Nanobody variants against a YdhG-like protein

A binder at this site on the YdhG-like domain-containing protein from Microbacteriaceae faces mixed chemistry. Tyrosine and histidine rings lie among basic side chains, an aspartate and exposed loop backbone, so covering the nonpolar surface also means displacing water from polar groups.

Target sequence: MTEIDDYIAAAPEATRERLTAVREVLLRCIPNGTEAFRYGMPAVMIDARHGLHYAHWKQHLALYPIYRGDETFEATVGPFRAKTDSVHFSHAQPLPLDVIELIATALAVRD

Starting nanobody (VHH): QVQLQESGGGLVQAGGSLRLSCAASGRTSSAKGYGWYRQAPGKEREFVATIIEGGFTDYADSVKGRFTISRDNAKNTVYLQMNSLKPEDTAVYYCAASVRYDGLFTGNAKGWSYWGQGTQVTVSS

In silico complex, binder last:
């Protein structure tokens, strides 16, 4: 019974499944991660200050922050990058879990 | 040429209050979020508070419950209301703005795009 559970339950029904899928991928890919609720959104934290936050919006899901990676990472993640250091996944498209796994795995190896 | 301008610092007795203001202009007025940092003599600049789009906030543990960050979008101004001030709050207070989420979410000073010149707050015992 957490703020994260409440956040997901409050989302539109179709969006709940997408949020749950993101949550499960992040927890699997960041096995030592700790769940938190920060800035009005759920996050999986790798230490006191660093983590991957995810949120739903009317048109998309977003993840924050997304650090710069190598050429292969950027080729895969780049199509989803928003103007700054976030990524957006349109609700009109299938959720690309493989991209989300890449992002989460890249974060998990940072200090 | 100044993008962020702090004001409201000064000398105050312990237990007192001050309100800092930070006027944002130019590119800083479209930032993703704003923060307050402070630096005491001989110490590194330390995170105090942040406010992001949507009005969500975070605070350092040392100021939680005593300080409140807020934003007036119409005036492009960020405030730090500081209550129950203690001598250890004595520092130069800096306003910061970022167009990136890294600094906003981590409190890492290097993740912030723009800084003000600072305003001195001195709390006497």

Every structure and every effect on binding here comes from computational prediction, and none is measured. Numbering runs sequentially along each chain and follows no antibody scheme.

In the starting model, the binder's CDR2 rests against target Tyr39 and Gly40. Its CDR3 also reaches target Tyr39 and extends to Arg49, Tyr64, Tyr67 and the loop around Asp85. Each candidate carries one swap in the binder and is compared with the parent, the best design up to that point.

For the D102K candidate, in CDR3, binding to the target is predicted to deteriorate. In the parent, binder Asp102 lies against target Tyr67, hydrogen-bonds to it and makes a backbone hydrogen bond to target Asp85. With the longer, oppositely charged lysine, the complex cannot be modelled reliably, so the cause stays open. The swap is dropped.

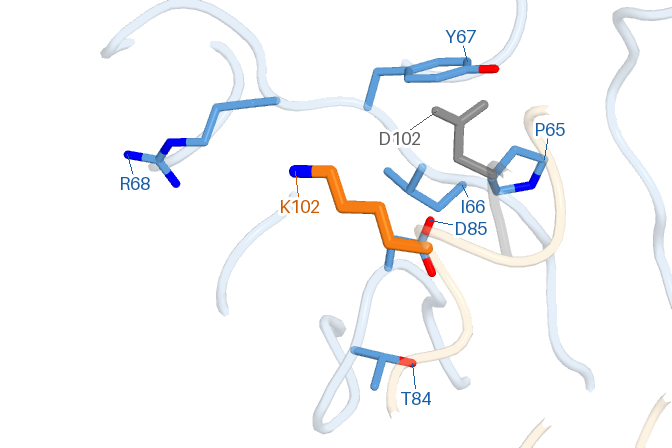
D102K laid onto the parent's pose, with the old side chain gray, the new one orange and target residues, including Pro65, Tyr67 and Asp85, blue. These views use one predicted model apiece and draw its polar contacts as dashes; the text follows the consensus of the predictions, so the two can differ.

Predicted binding after F56I, in CDR2, is weaker. The ring of binder Phe56 covers target Tyr39 and Gly40, whereas the isoleucine candidate has no dependable placement. A side chain that branches next to the backbone may fit this loop poorly, though no new contacts are available to confirm it. The parent stands.

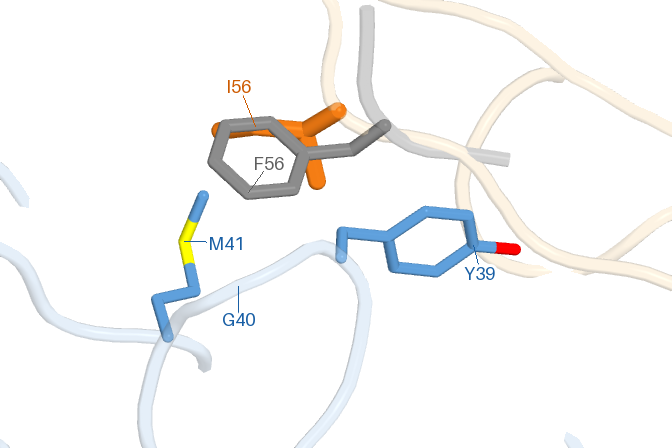
F56I beside target Tyr39, Gly40 and Met41.

The computed affinity of the K32I candidate, set against the parent, comes out ahead. This CDR1 position only grazes target Thr84 with either side chain. Elsewhere, binder Arg100 gains a salt bridge to target Asp85, and binder Asp102 settles against target Pro65. The benefit may therefore be indirect, through the seating of CDR3. K32I is carried forward.

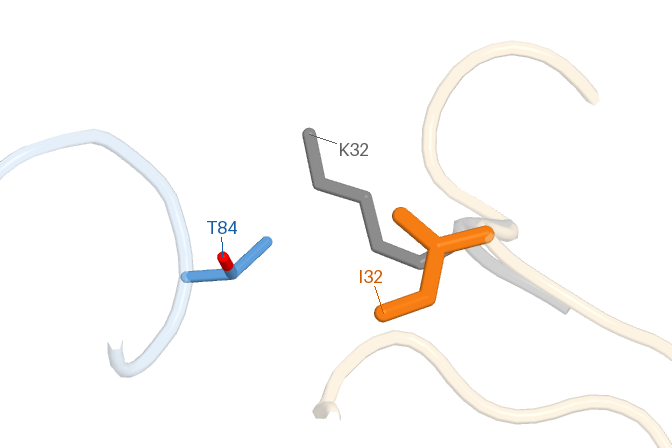
K32I near target Thr84.

Against the parent, R100N in CDR3 is predicted to make the nanobody a better binder. Binder Arg100 gives up its salt bridge to target Asp85, and the asparagine only skims target Thr84 and Asp85. Binder Leu104 also loses its backbone hydrogen bond to target Tyr39. These losses do not explain a gain, though holding a long, charged arginine in place may cost more than its salt bridge returns. R100N is kept.

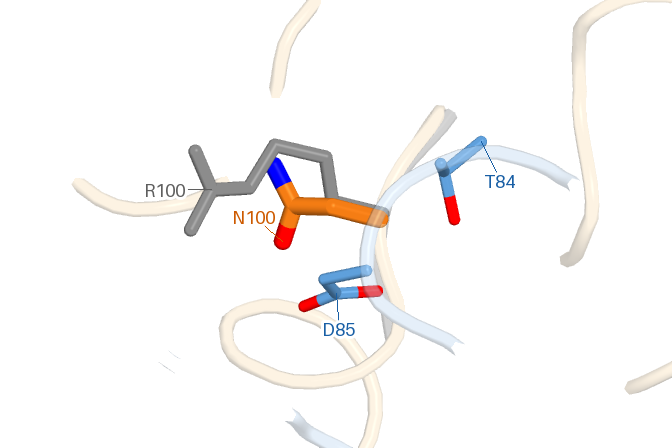
R100N with target Thr84 and Asp85.

Prediction places T106S, in CDR3, about level with the parent. Binder Thr106 makes a backbone hydrogen bond to target Arg49 and leans on Arg49 and His50, while serine, a methyl group smaller, hardly reaches Arg49. Binder Phe56 and Phe105 pick up target Trp57 and Met41 respectively, and binder Ile52 leaves target Tyr39. Gains and losses may cancel, and threonine stays.

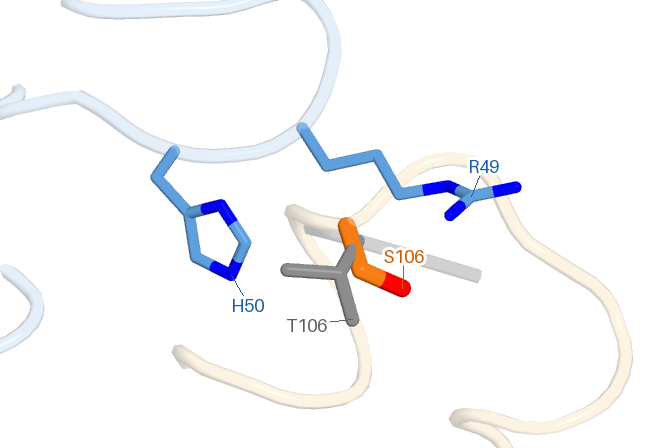
T106S next to target Arg49 and His50.

For the D102R candidate, the modelled affinity holds roughly steady. Arginine keeps the aspartate's contact with target Pro65 and Tyr67 and its backbone hydrogen bond to target Asp85, while trading the Tyr67 hydrogen bond for a salt bridge to Asp85. Binder Tyr101 gains target Pro65, and binder Thr106 loses target His50. Positive charge alone thus seems unlikely to explain the lysine result, although that arose in a different parent. The swap is not kept.

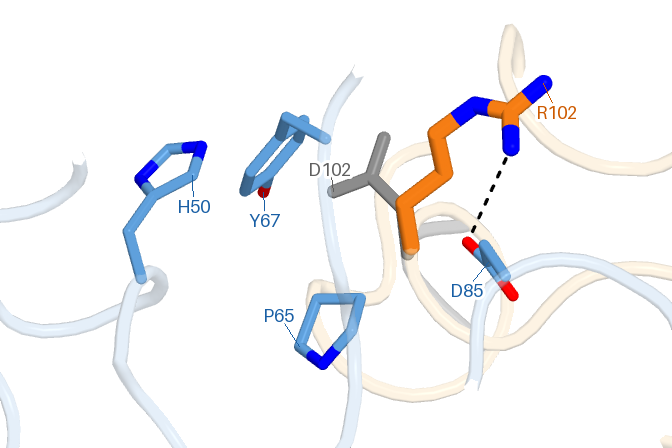
D102R among target His50, Pro65, Tyr67 and Asp85.

For the F56V candidate, binding is expected to deteriorate. Valine still touches target Tyr39 and Gly40, as phenylalanine does, so its partners alone do not account for the drop. Like isoleucine, it is branched and nonpolar, and it probably gives up the ring's broad surface with nothing in exchange. The parent is unchanged.

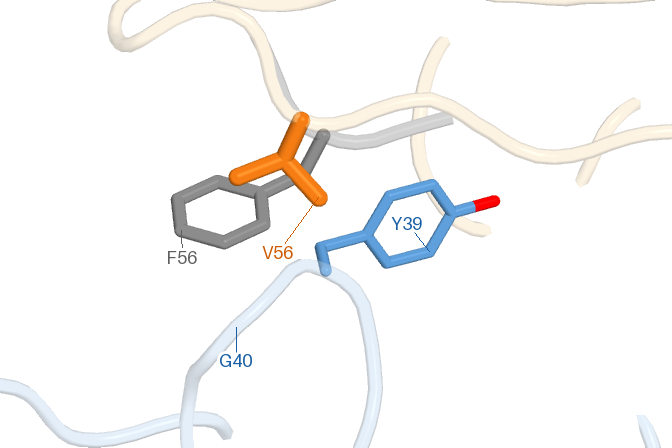
F56V against target Tyr39 and Gly40.

Computed binding after D102H is about the same. Histidine preserves the contact with target Pro65 and Tyr67 and the backbone bond to target Asp85, and it hydrogen-bonds to Asp85 in place of Tyr67. Binder Tyr101 again reaches target Pro65. With a side chain this large, the change of partners seems to bring no net benefit, and the candidate is set aside.

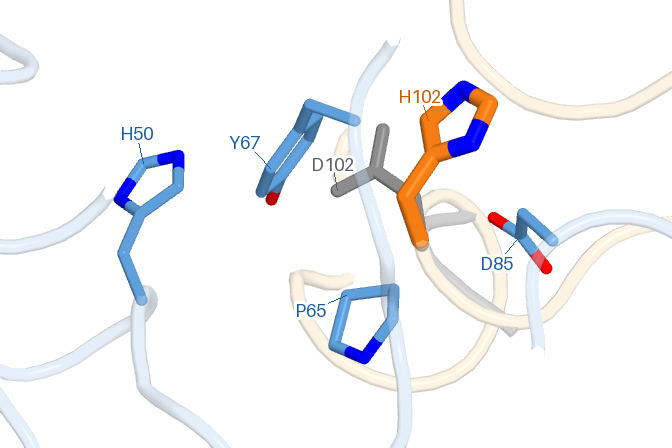
D102H with target His50, Pro65, Tyr67 and Asp85.

The predicted affinity of the V99S candidate, set against the parent, comes out roughly even. Binder Val99, in CDR3, makes a backbone hydrogen bond to target Thr84, which the serine only brushes. Neither that bond nor valine's nonpolar bulk appears decisive. Valine stays.

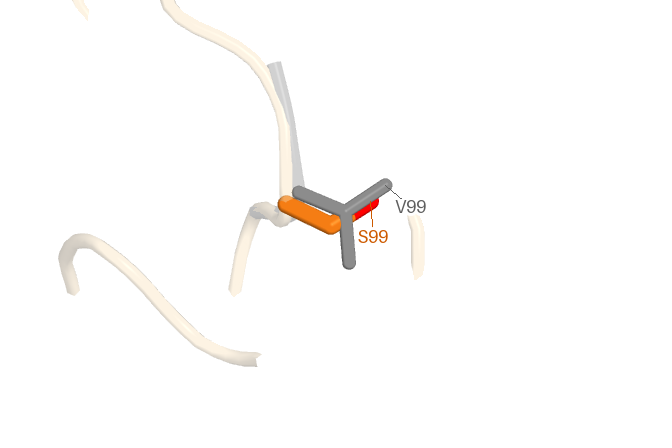
V99S, with no target residue close enough to be drawn.

Against the parent, N100E is predicted to leave the nanobody a poorer binder. Where binder Asn100 sits lightly beside target Thr84 and Asp85, glutamate presses against Asp85 and brings negative charges together. Repulsion is the likely cause, and it apparently outweighs the restored backbone hydrogen bond from binder Leu104 to target Tyr39. Asparagine is retained.

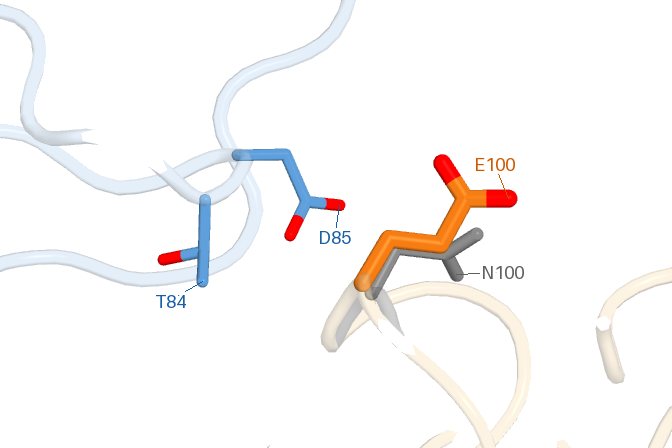
N100E beside target Thr84 and Asp85.

Prediction places F105W, in CDR3, far below the parent. Binder Phe105 nestles among target Tyr39, His53 and Tyr64 and makes a backbone hydrogen bond to target Arg38. The tryptophan candidate yields no trustworthy complex. A plausible reading is that this aromatic recess accommodates a phenyl ring but lacks room for the larger indole. The swap is dropped.

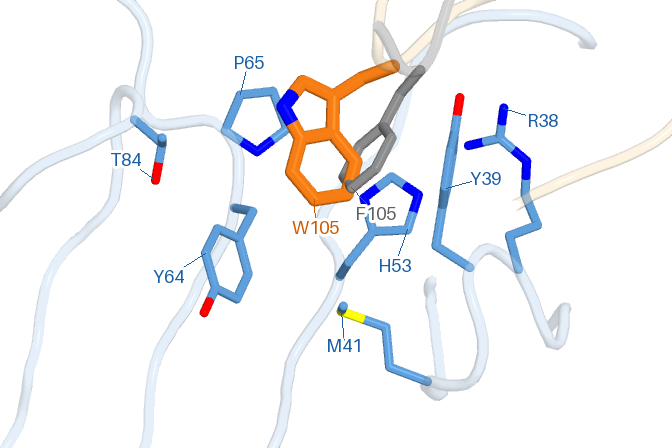
F105W among target residues including Arg38, Tyr39, His53 and Tyr64.

For the F56N candidate, the computed affinity improves. Phenylalanine simply lies over target Tyr39 and Gly40, whereas asparagine hydrogen-bonds to their backbone and still touches Tyr39. Binder Leu104 gains contact with that tyrosine as binder Ile52 loses it, and binder Thr106 eases away from target Arg49. An amide can satisfy exposed peptide groups, which isoleucine and valine side chains cannot, and this may explain their different results. F56N is carried forward.

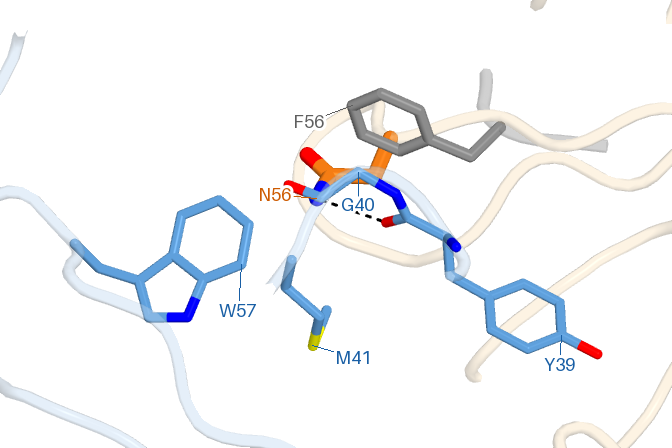
F56N with target Tyr39, Gly40, Met41 and Trp57.

For the V99Q candidate, predicted binding persists essentially unchanged. Glutamine keeps valine's backbone hydrogen bond to target Thr84, and binder Thr106 returns to rest on target Arg49. Together with the serine result, this suggests that the side chain at binder position 99 contributes little to the interface. The parent stands.

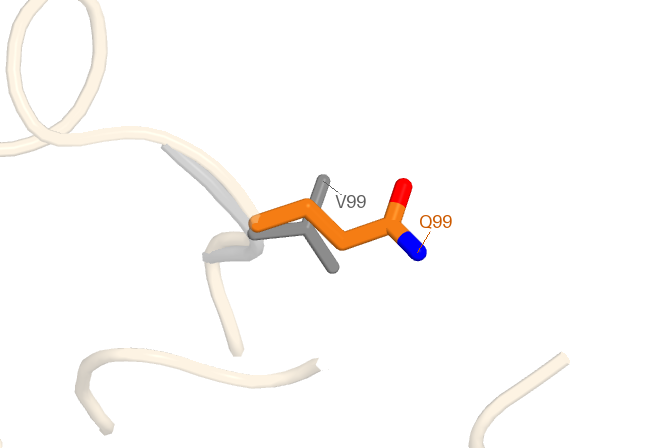
V99Q, with no target residue near enough to appear.

Modelled binding after D102S is stronger. Serine retains the contact with target Pro65 and Tyr67 and the backbone bond to target Asp85, and its hydrogen bond goes to Asp85 instead of Tyr67. Binder Thr57 gains a backbone-to-backbone hydrogen bond with target Gly40, and binder Tyr101 meets target Pro65. Histidine and arginine also engage Asp85 without a gain, so the advantage may lie in being both small and neutral. D102S is kept.

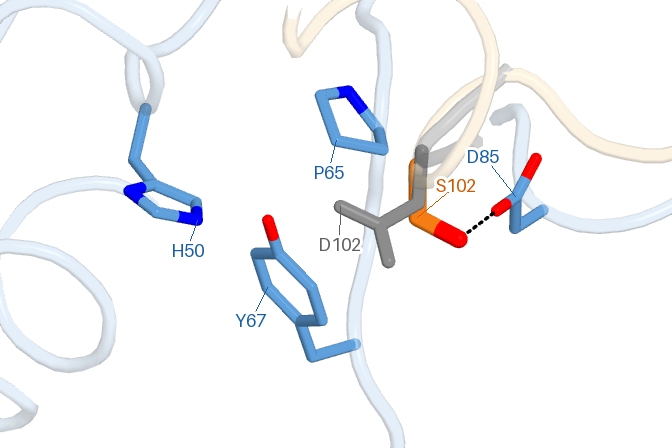
D102S near target His50, Pro65, Tyr67 and Asp85.

The expected affinity of the L104K candidate, set against the parent, comes out far behind. Binder Leu104, in CDR3, lies against target Tyr39 and makes a backbone hydrogen bond to it. With lysine, no reliable binding arrangement emerges. Putting a charge where a nonpolar side chain covers the tyrosine probably carries a heavy cost in lost hydration. Leucine stays.

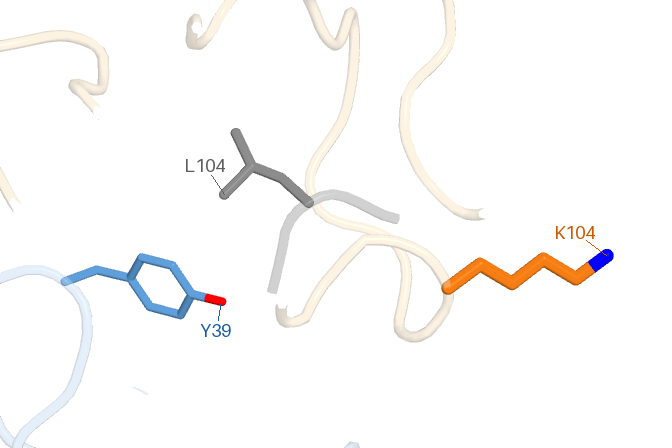
L104K laid onto the parent's pose, beside target Tyr39.

Against the parent, N108Y in CDR3 is predicted to leave binding much as it is. Asparagine and tyrosine both rest on target Arg49. The candidate loses the bond between binder Thr57 and target Gly40, along with the contact between binder Phe105 and target Met41. The position seems to have room for a ring without rewarding it, so the swap is not kept.

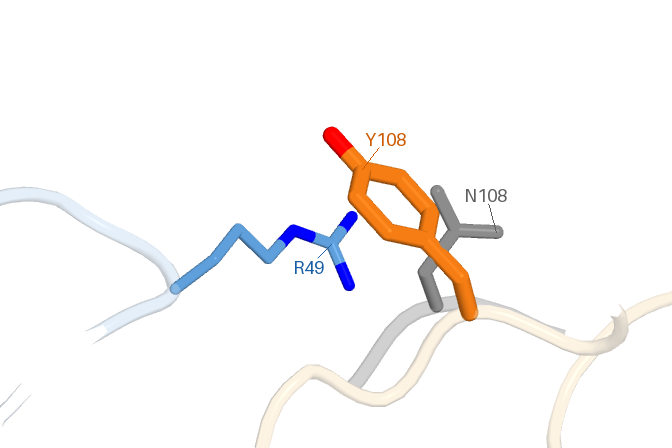
N108Y next to target Arg49.

Prediction puts T106D far below the parent. Aspartate forms a salt bridge with target Arg49, replacing threonine's backbone hydrogen bond and close fit to that residue. Binder Asn108 also leaves target Arg49, and binder Thr57 and Leu104 lose their backbone bonds to target Gly40 and Tyr39 respectively. The new charge pair may pull CDR3 out of position at the expense of the wider interface. Threonine is retained.

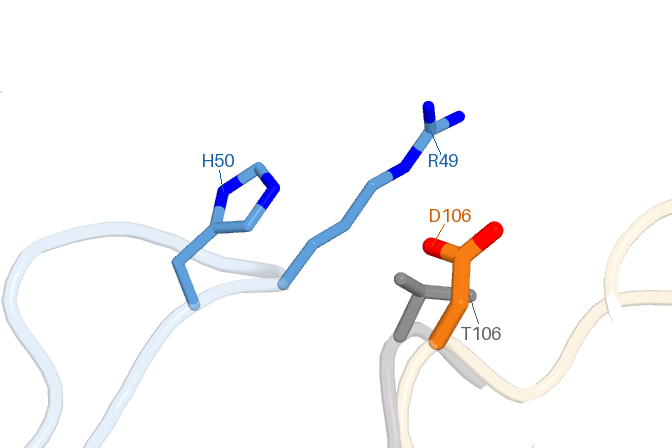
T106D with target Arg49 and His50.

For the Y101D candidate, in CDR3, the computed affinity declines sharply. Binder Tyr101 spans target Tyr64, Pro65, Thr84, Asp85 and Ser86, with a backbone hydrogen bond to Asp85. The aspartate candidate cannot be placed with any certainty. Losing the broad ring and adding a negative charge near target Asp85 could both contribute. The swap is dropped.

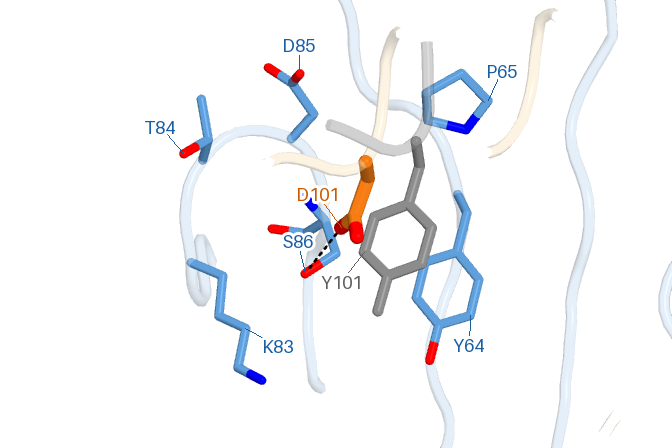
Y101D among target residues including Tyr64, Pro65, Asp85 and Ser86.

For the S102A candidate, binding is predicted to persist about unchanged. Alanine keeps the contact with target Pro65 and Tyr67 and the backbone bond to target Asp85, but lacks serine's hydroxyl bond to Asp85. Binder Asn56 loses contact with target Trp57, and binder Thr57 its bond to target Gly40. The result supports small size and neutrality, more than the hydroxyl, as serine's advantage. Serine stays.

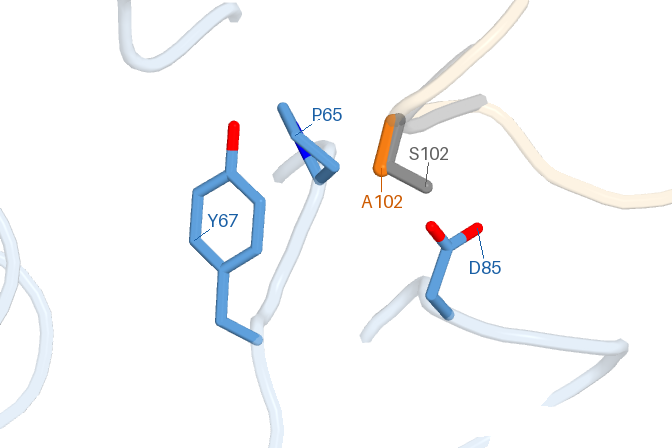
S102A beside target Pro65, Tyr67 and Asp85.

The best design overall carries K32I, F56N, R100N and D102S. It is predicted to bind far better than the start, and its interface is modelled with confidence.

Final sequence: QVQLQESGGGLVQAGGSLRLSCAASGRTSSAIGYGWYRQAPGKEREFVATIIEGGNTDYADSVKGRFTISRDNAKNTVYLQMNSLKPEDTAVYYCAASVNYSGLFTGNAKGWSYWGQGTQVTVSS

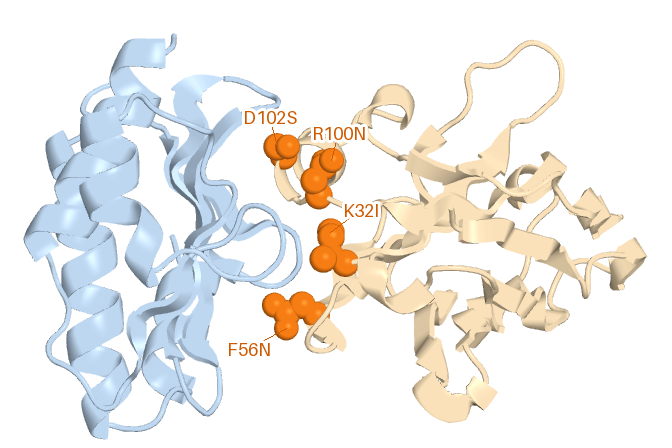
The whole final complex, with the target pale blue, the binder pale orange and the side chains that differ from the start as orange spheres.

The predictions favor an interface carried by binder Tyr101, Leu104 and Phe105. Tyrosine at 101 bridges target Tyr64 and the Asp85 loop, nonpolar leucine at 104 covers target Tyr39, and a phenyl ring at 105 fits among target Tyr39, His53 and Tyr64. Around this core they favor compact, uncharged binder side chains: asparagine at 56 for the backbone of target Tyr39 and Gly40, asparagine at 100 and serine or alanine at 102 beside target Asp85, and threonine or serine at 106 beside target Arg49. Isoleucine is preferred to lysine at binder position 32, while positions 99 and 108 tolerate the swaps tried.

In the binder, the predictions disfavor acidic residues at 100, 101 and 106, lysine at 102 or 104, branched nonpolar residues at 56 and a larger ring at 105. A salt bridge is by itself a poor guide at this site, since at binder positions 100, 102 and 106 a neutral residue is predicted to bind better than the charged one that forms it.